User: This minibinder is aimed at a protein kinase domain-containing protein from Glaesserella parasuis. How does it sit?

Target: MGLTKNLNSASTALTQIGQKMGTSQYMSPEILSGGDYSIQSDIFAIGVVMEELQLDSKYDKIMQKCTARKPKDRYMSVQEIINDINHLMGE

Starting design: DDDDDEDEELELLDLADFRELTRKFVKIIIKKKGSDPEETFFRVKSAVNKLTAIFEWRLRYRRIRRAKKLKKKQ

Backbone model:
Amino acid sequence: MGLTKNLNSASTALTQIGQKMGTSQYMSPEILSGGDYSIQSDIFAIGVVMEELQLDSKYDKIMQKCTARKPKDRYMSVQEIINDINHLMGE
Amino acid sequence: DDDDDEDEELELLDLADFRELTRKFVKIIIKKKGSDPEETFFRVKSAVNKLTAIFEWRLRYRRIRRAKKLKKKQ
Repeated sequence: MGLTKNLNSASTALTQIGQKMGTSQYMSPEILSGGDYSIQSDIFAIGVVMEELQLDSKYDKIMQKCTARKPKDRYMSVQEIINDINHLMGE
Repeated sequence: DDDDDEDEELELLDLADFRELTRKFVKIIIKKKGSDPEETFFRVKSAVNKLTAIFEWRLRYRRIRRAKKLKKKQ
């Protein structure tokens, strides 16, 4: 186990823990490649949760934008996601 | 070369929005017509648990990076 080996860096240790705990599918491509964590990394994870929850198909475009491969193509904030959800909920 | 500080500020601003997003997911799940009540309960619990885990994972990552950054400045 990676935890018993006393890992070299905090970022690497945290990524390995997530992989062993079965949360690696929530990690964005840039985090898996050793990149820095950002709000876009959280937005990617949110999109994966949307997929796993099998929400109504009208939310598919929101999910797809959350999980865009490049961070710059994702939402810039969680509030933007909320705004799109509110619009689709029949505001 | 100090872009990390700006990212940390943005993370703090997203806390309240993250909780509101969780409430929206729960509302979407509960509003789905034709769903079995027990299945609906499990889906709500799963959504809350998964989003909470993501949020806690983010907090652990931030804490570790802050500790590493402070050590580097010495």

Model: Every structure and binding outcome here is computed rather than measured. Two binder helices lie against the target. On the first, F18, L21, F25 and I28 cover a hydrophobic patch that includes target I46, V49, M50, V78 and I85. On the second, K50 and R58 form salt bridges with target E52 and D42. This design is our initial reference.

User: Evaluate the effect of A47F+I54W on affinity.

Model: Predicted affinity decreases. F47 adds target V49 to its L53 contact, and W54 adds M27 and a hydrogen bond to target D42. These extra contacts don't explain the loss.

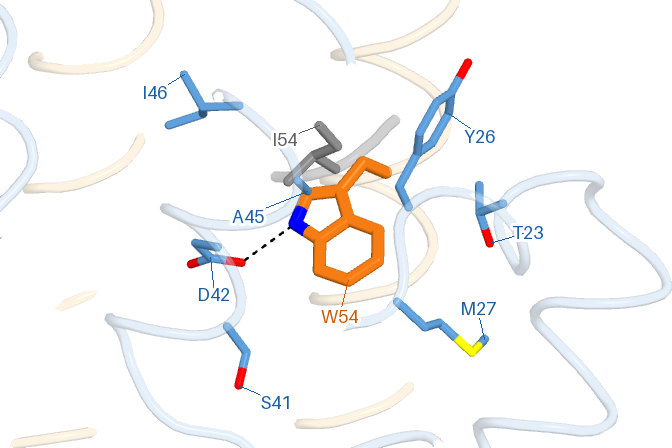
I54W near target Y26, M27 and D42, with the old side chain gray, the new orange and target residues blue. Dashes in these pictures mark polar contacts in a single prediction; some don't hold up in repeat predictions, and the text doesn't count them.

User: Does E20Y+K31F+W57Y show enhanced affinity over the reference?

Model: No, predicted affinity is greatly diminished. The original residues touch target I82, M89 and the area around Y37, respectively. The variant has no reliable placement, so its contacts can't be interpreted.

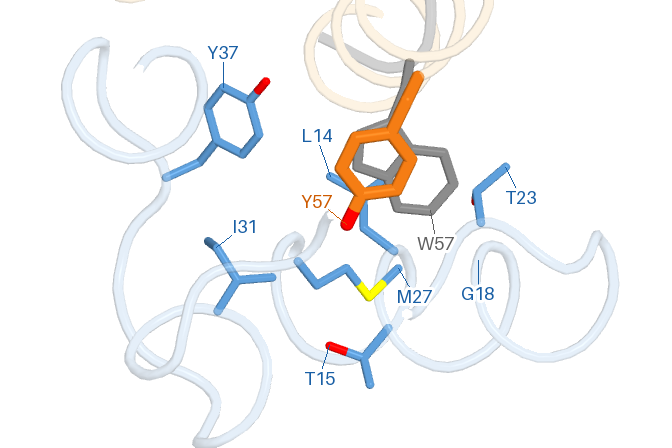
W57Y near target L14, M27 and Y37.

User: What is the net effect of D17S+K27Y+I64A?

Model: No net effect is predicted. S17 only grazes target V78, which aspartate rested against. Y27 keeps lysine's contact with target M89, and position 64 stays off the interface.

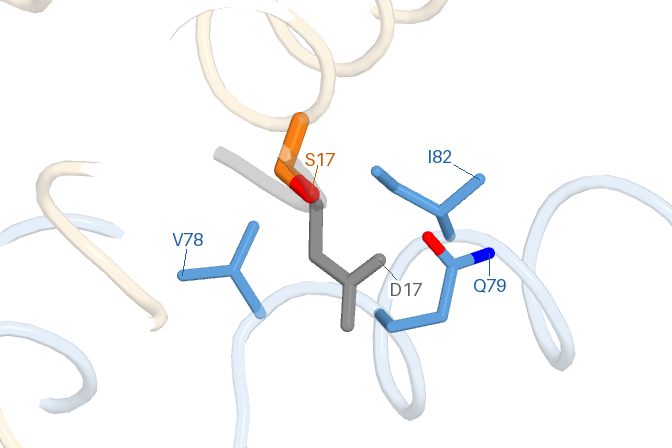
D17S near target V78, Q79 and I82.

User: Is K32Q+R43L+I64M a gain or a loss?

Model: A predicted gain, making it the new reference. Unlike lysine, Q32 settles against target L55 and D56, hydrogen-bonding to the D56 backbone. L43 trades arginine's backbone hydrogen bonds for packing on target L53, while M64 makes no lasting contact. Either new contact could contribute.

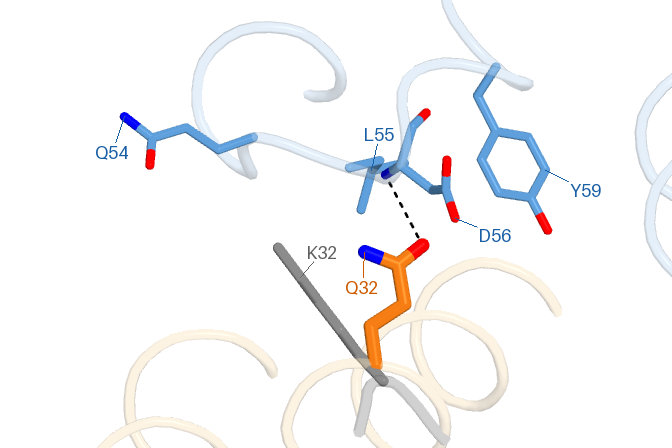
K32Q near target L55 and D56.

User: Will D17Q+K50Y+R58I let the binder engage more strongly?

Model: No, far less strongly in the model. Q17 gains a hydrogen bond to target Q79, but Y50 and I58 give up the salt bridges to target E52 and D42, and the pose shifts. Leaving those acids without their charged partners is a plausible cause.

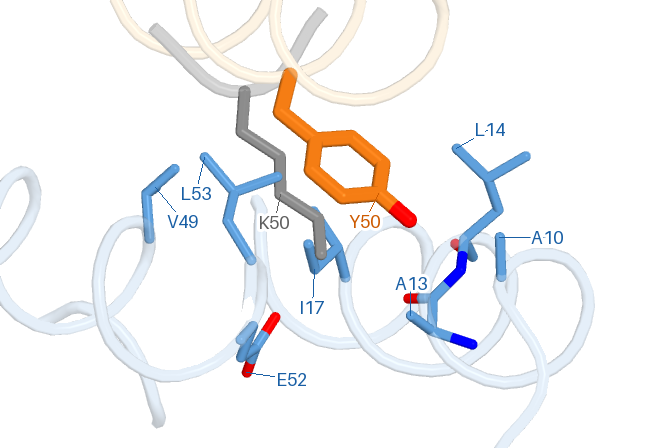
K50Y near target I17, V49 and E52.

User: After D17S+E20D+Q32L, how well does it bind?

Model: Less well, by prediction. S17 still meets target V78, but the shorter D20 hardly reaches target I82. L32 keeps its packing yet cannot hydrogen-bond to the target's D56 backbone as glutamine does.

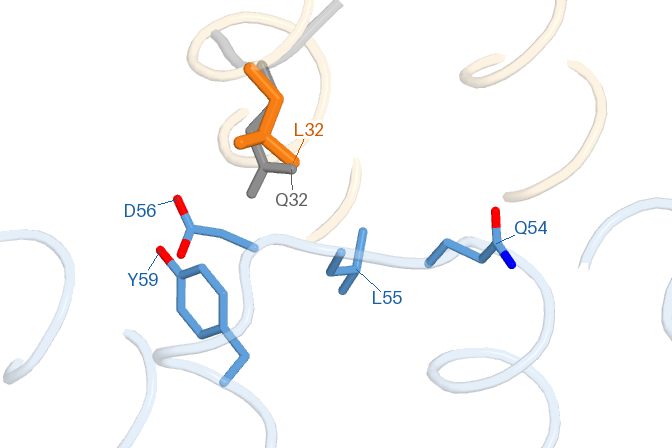
Q32L near target L55 and D56.

User: Evaluate the effect of E20G+Y61F.

Model: Computed affinity decreases. F61 retains the contact with target Y37, while G20 all but loses target I82. Glycine also tends to destabilize helices, which may add to the cost.

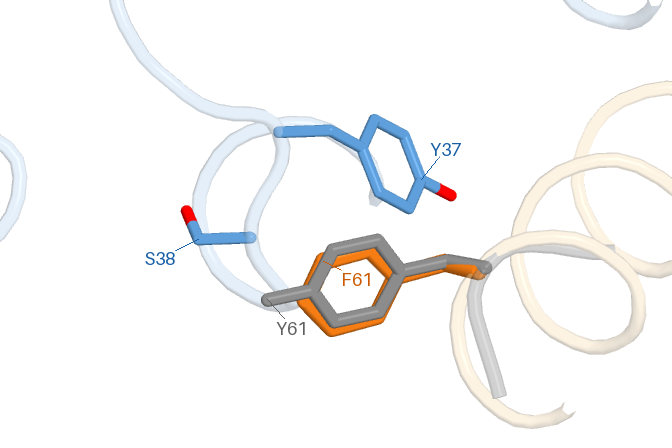
Y61F near target Y37 and S38.

User: Does D17K+I29T enhance affinity?

Model: No, modelled affinity is sharply diminished, and the pose moves. K17 adds contacts with target Q79 and I82, but T29 largely loses isoleucine's hold on target L53. Smaller, more polar threonine may cover that leucine poorly.

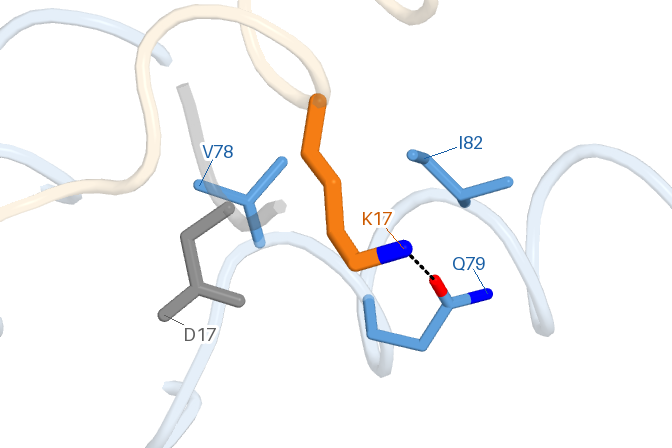
D17K near target V78, Q79 and I82.

User: What is the net effect of D17Q+K33F?

Model: A net gain in predicted binding, so this becomes the reference. Q17 rests on target V78 as aspartate did. F33 brushes target L53, Q54 and L55, where lysine had no stable contact, and neighboring Q32 gains a hydrogen bond to the target's Q54 backbone. Neither substitution can take sole credit.

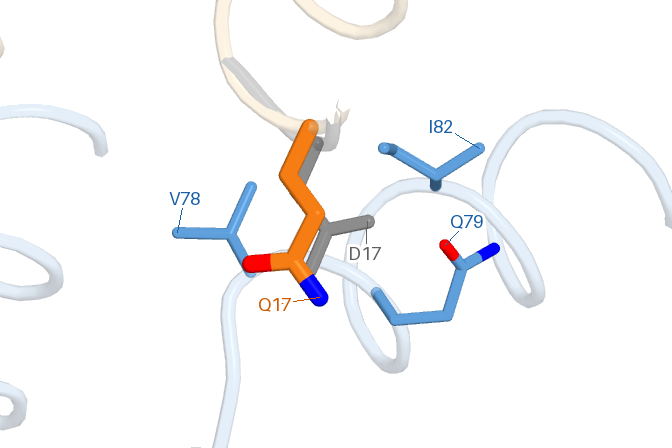
D17Q near target V78, Q79 and I82.

User: Is F25M+V26N a gain or a loss?

Model: A large predicted loss. F25 spans target V49, M50, L53 and I85, whereas M25 keeps only M50, suggesting that this hollow needs the broad ring. Position 26 stays off the target, though asparagine might weaken the helix.

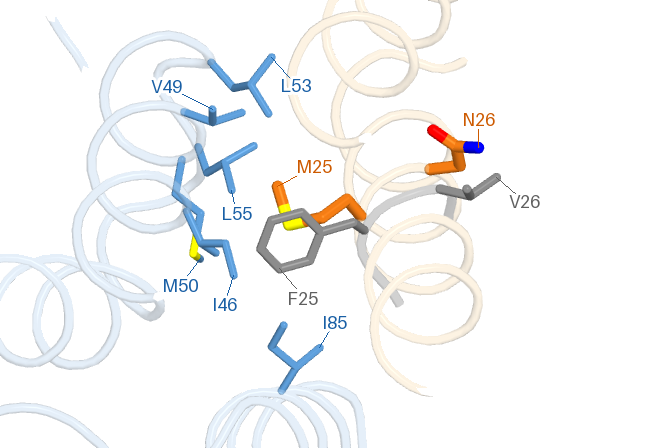
F25M+V26N, with target V49, M50, L53 and I85.

User: Will K31R+W57R strengthen engagement?

Model: Yes, stronger binding is predicted, and this is now the reference. R31 just grazes target M89. W57 has only glancing contacts by this stage, while R57 lies against target Y37 and joins binder R58 in pairing with target D42. That added salt bridge is the likelier contributor.

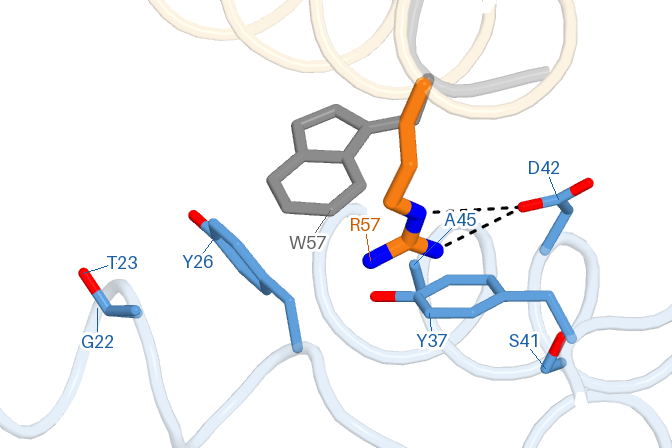
W57R near target Y37 and D42.

User: After S46F+R58S, how well does it bind?

Model: Less well than the reference, the model suggests. F46 newly touches target E52 and L53, but binder K50 loses its salt bridge to E52. S58 hydrogen-bonds to target Y37 and D42, though it cannot replace arginine's charge.

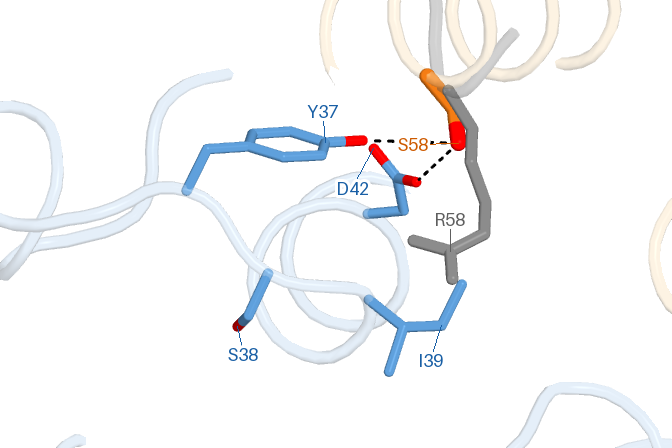
R58S near target Y37, I39 and D42.

User: Evaluate the effect of E20I+F25M+R58S.

Model: Predicted affinity decreases. I20 preserves the contact with target I82, but M25 again holds only target M50, and S58 forfeits the salt bridge to target D42. Either loss could be responsible.

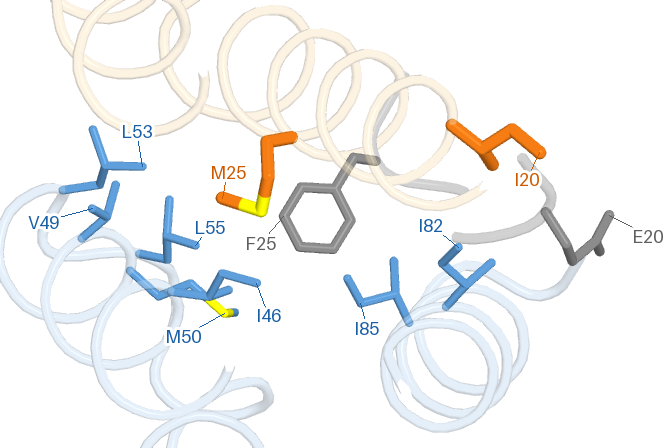
F25M+E20I, with target M50, I82 and I85.

User: Does L43K+K71A enhance affinity?

Model: No, computed affinity is comparable. K43 still lies against target L53 and adds a hydrogen bond to its backbone, while position 71 stays out of contact. Lysine's long carbon chain can apparently stand in for leucine here.

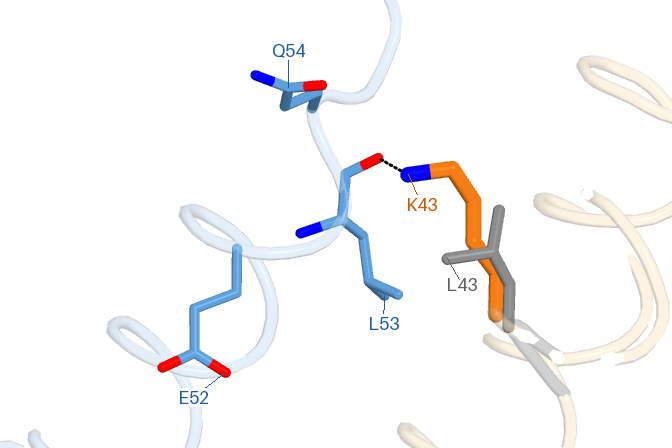
L43K near target L53 and Q54.

User: What is the net effect of E20Q+R58P?

Model: A large net loss is predicted. Q20 keeps target I82, but P58 loses target I39 and the D42 salt bridge. Binder F18 and Y61 lose contacts too, perhaps because proline distorts the second helix.

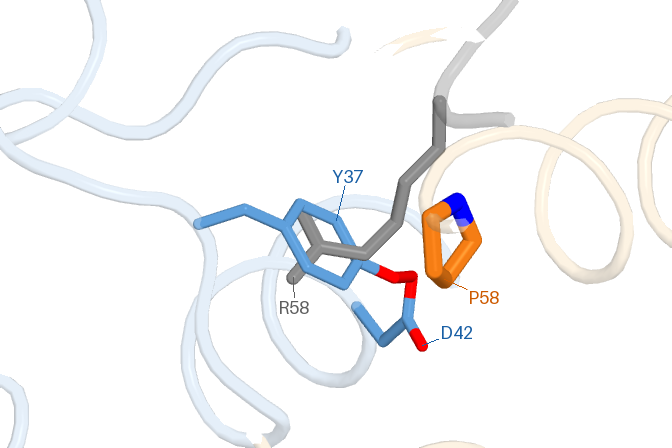
R58P near target Y37 and D42.

User: Is F33H+R57L a gain or a loss?

Model: A loss, by prediction. H33 touches the target only lightly, as F33 does, and binder Q32 loses its bond to the target's Q54 backbone. L57 gains target A13, L14 and I17 but surrenders the D42 salt bridge, which that packing may not repay.

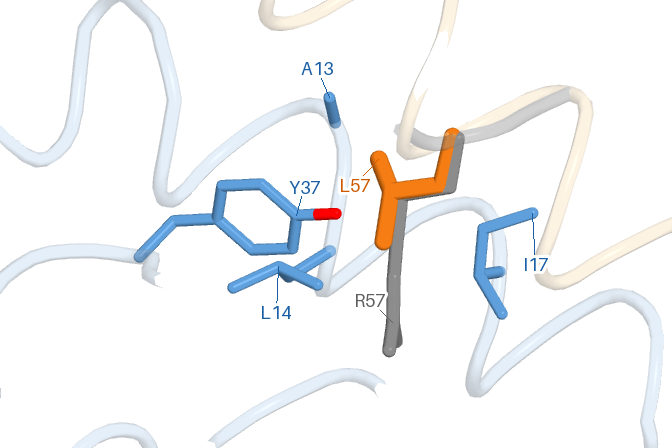
R57L near target A13, L14, I17 and Y37.

User: Will F18M+K24R+V26H strengthen engagement?

Model: No, modelled binding is much weaker. M18 keeps target I46 and V78, R24 adds a salt bridge to target E91, and H26 makes no steady contact. Farther away, binder R57 loses its salt bridge to target D42. The local contacts don't reveal which substitution is costly.

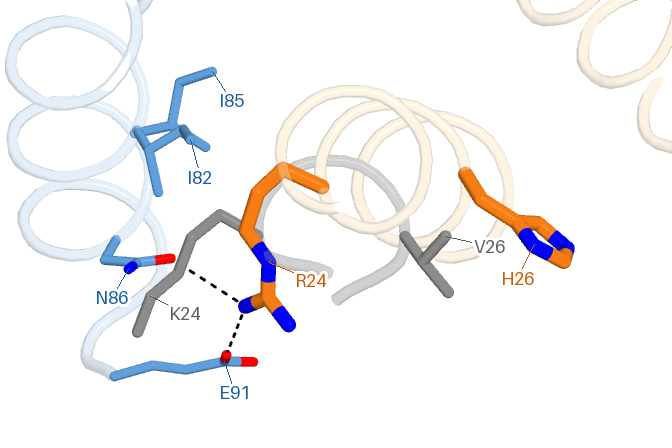
K24R+V26H, with target I85, N86 and E91.

User: After E20Y+K24R, how well does it bind?

Model: About as well as before, by prediction. Y20 keeps target I82 and hydrogen-bonds to target N86, while R24 exchanges lysine's bond with N86 for a salt bridge to target E91. The reference stays.

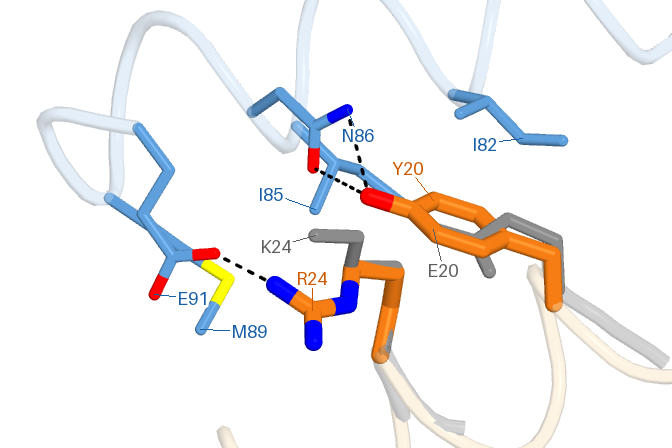
K24R+E20Y, with target I82, N86 and E91.

User: Which design is best overall?

Model: The one carrying D17Q+K31R+K32Q+K33F+R43L+W57R+I64M. It is predicted to bind far better than the start, with a confidently modelled interface.

Final design: DDDDDEDEELELLDLAQFRELTRKFVKIIIRQFGSDPEETFFLVKSAVNKLTAIFERRLRYRRMRRAKKLKKKQ

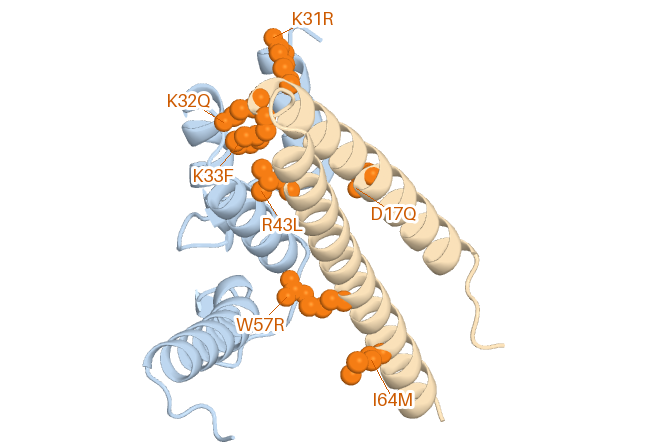
The final complex, target pale blue and binder pale orange, with side chains that differ from the start as orange spheres.

User: What does this target want from a binder?

Model: The predictions favor a hydrophobic first helix with polar anchors around it. Binder F18, L21, F25, I28 and I29 cover the target's nonpolar patch, with an aromatic ring preferred at 25. Glutamine at 32 suits the backbone of target Q54 and D56, and position 20 seems to need enough length to reach target I82.

On the second helix, they favor positive charges: K50 for target E52, and R57 and R58 for target D42. I54 packs beside them, Y61 meets target Y37, and position 43 accepts leucine or lysine against target L53.

Designs that remove those charges, shrink F25 or I29, or put glycine or proline into the helices fare worse in the predictions, and extra bulk at 47 and 54 is also disfavored. Because substitutions always come in groups here, these individual preferences remain inferences.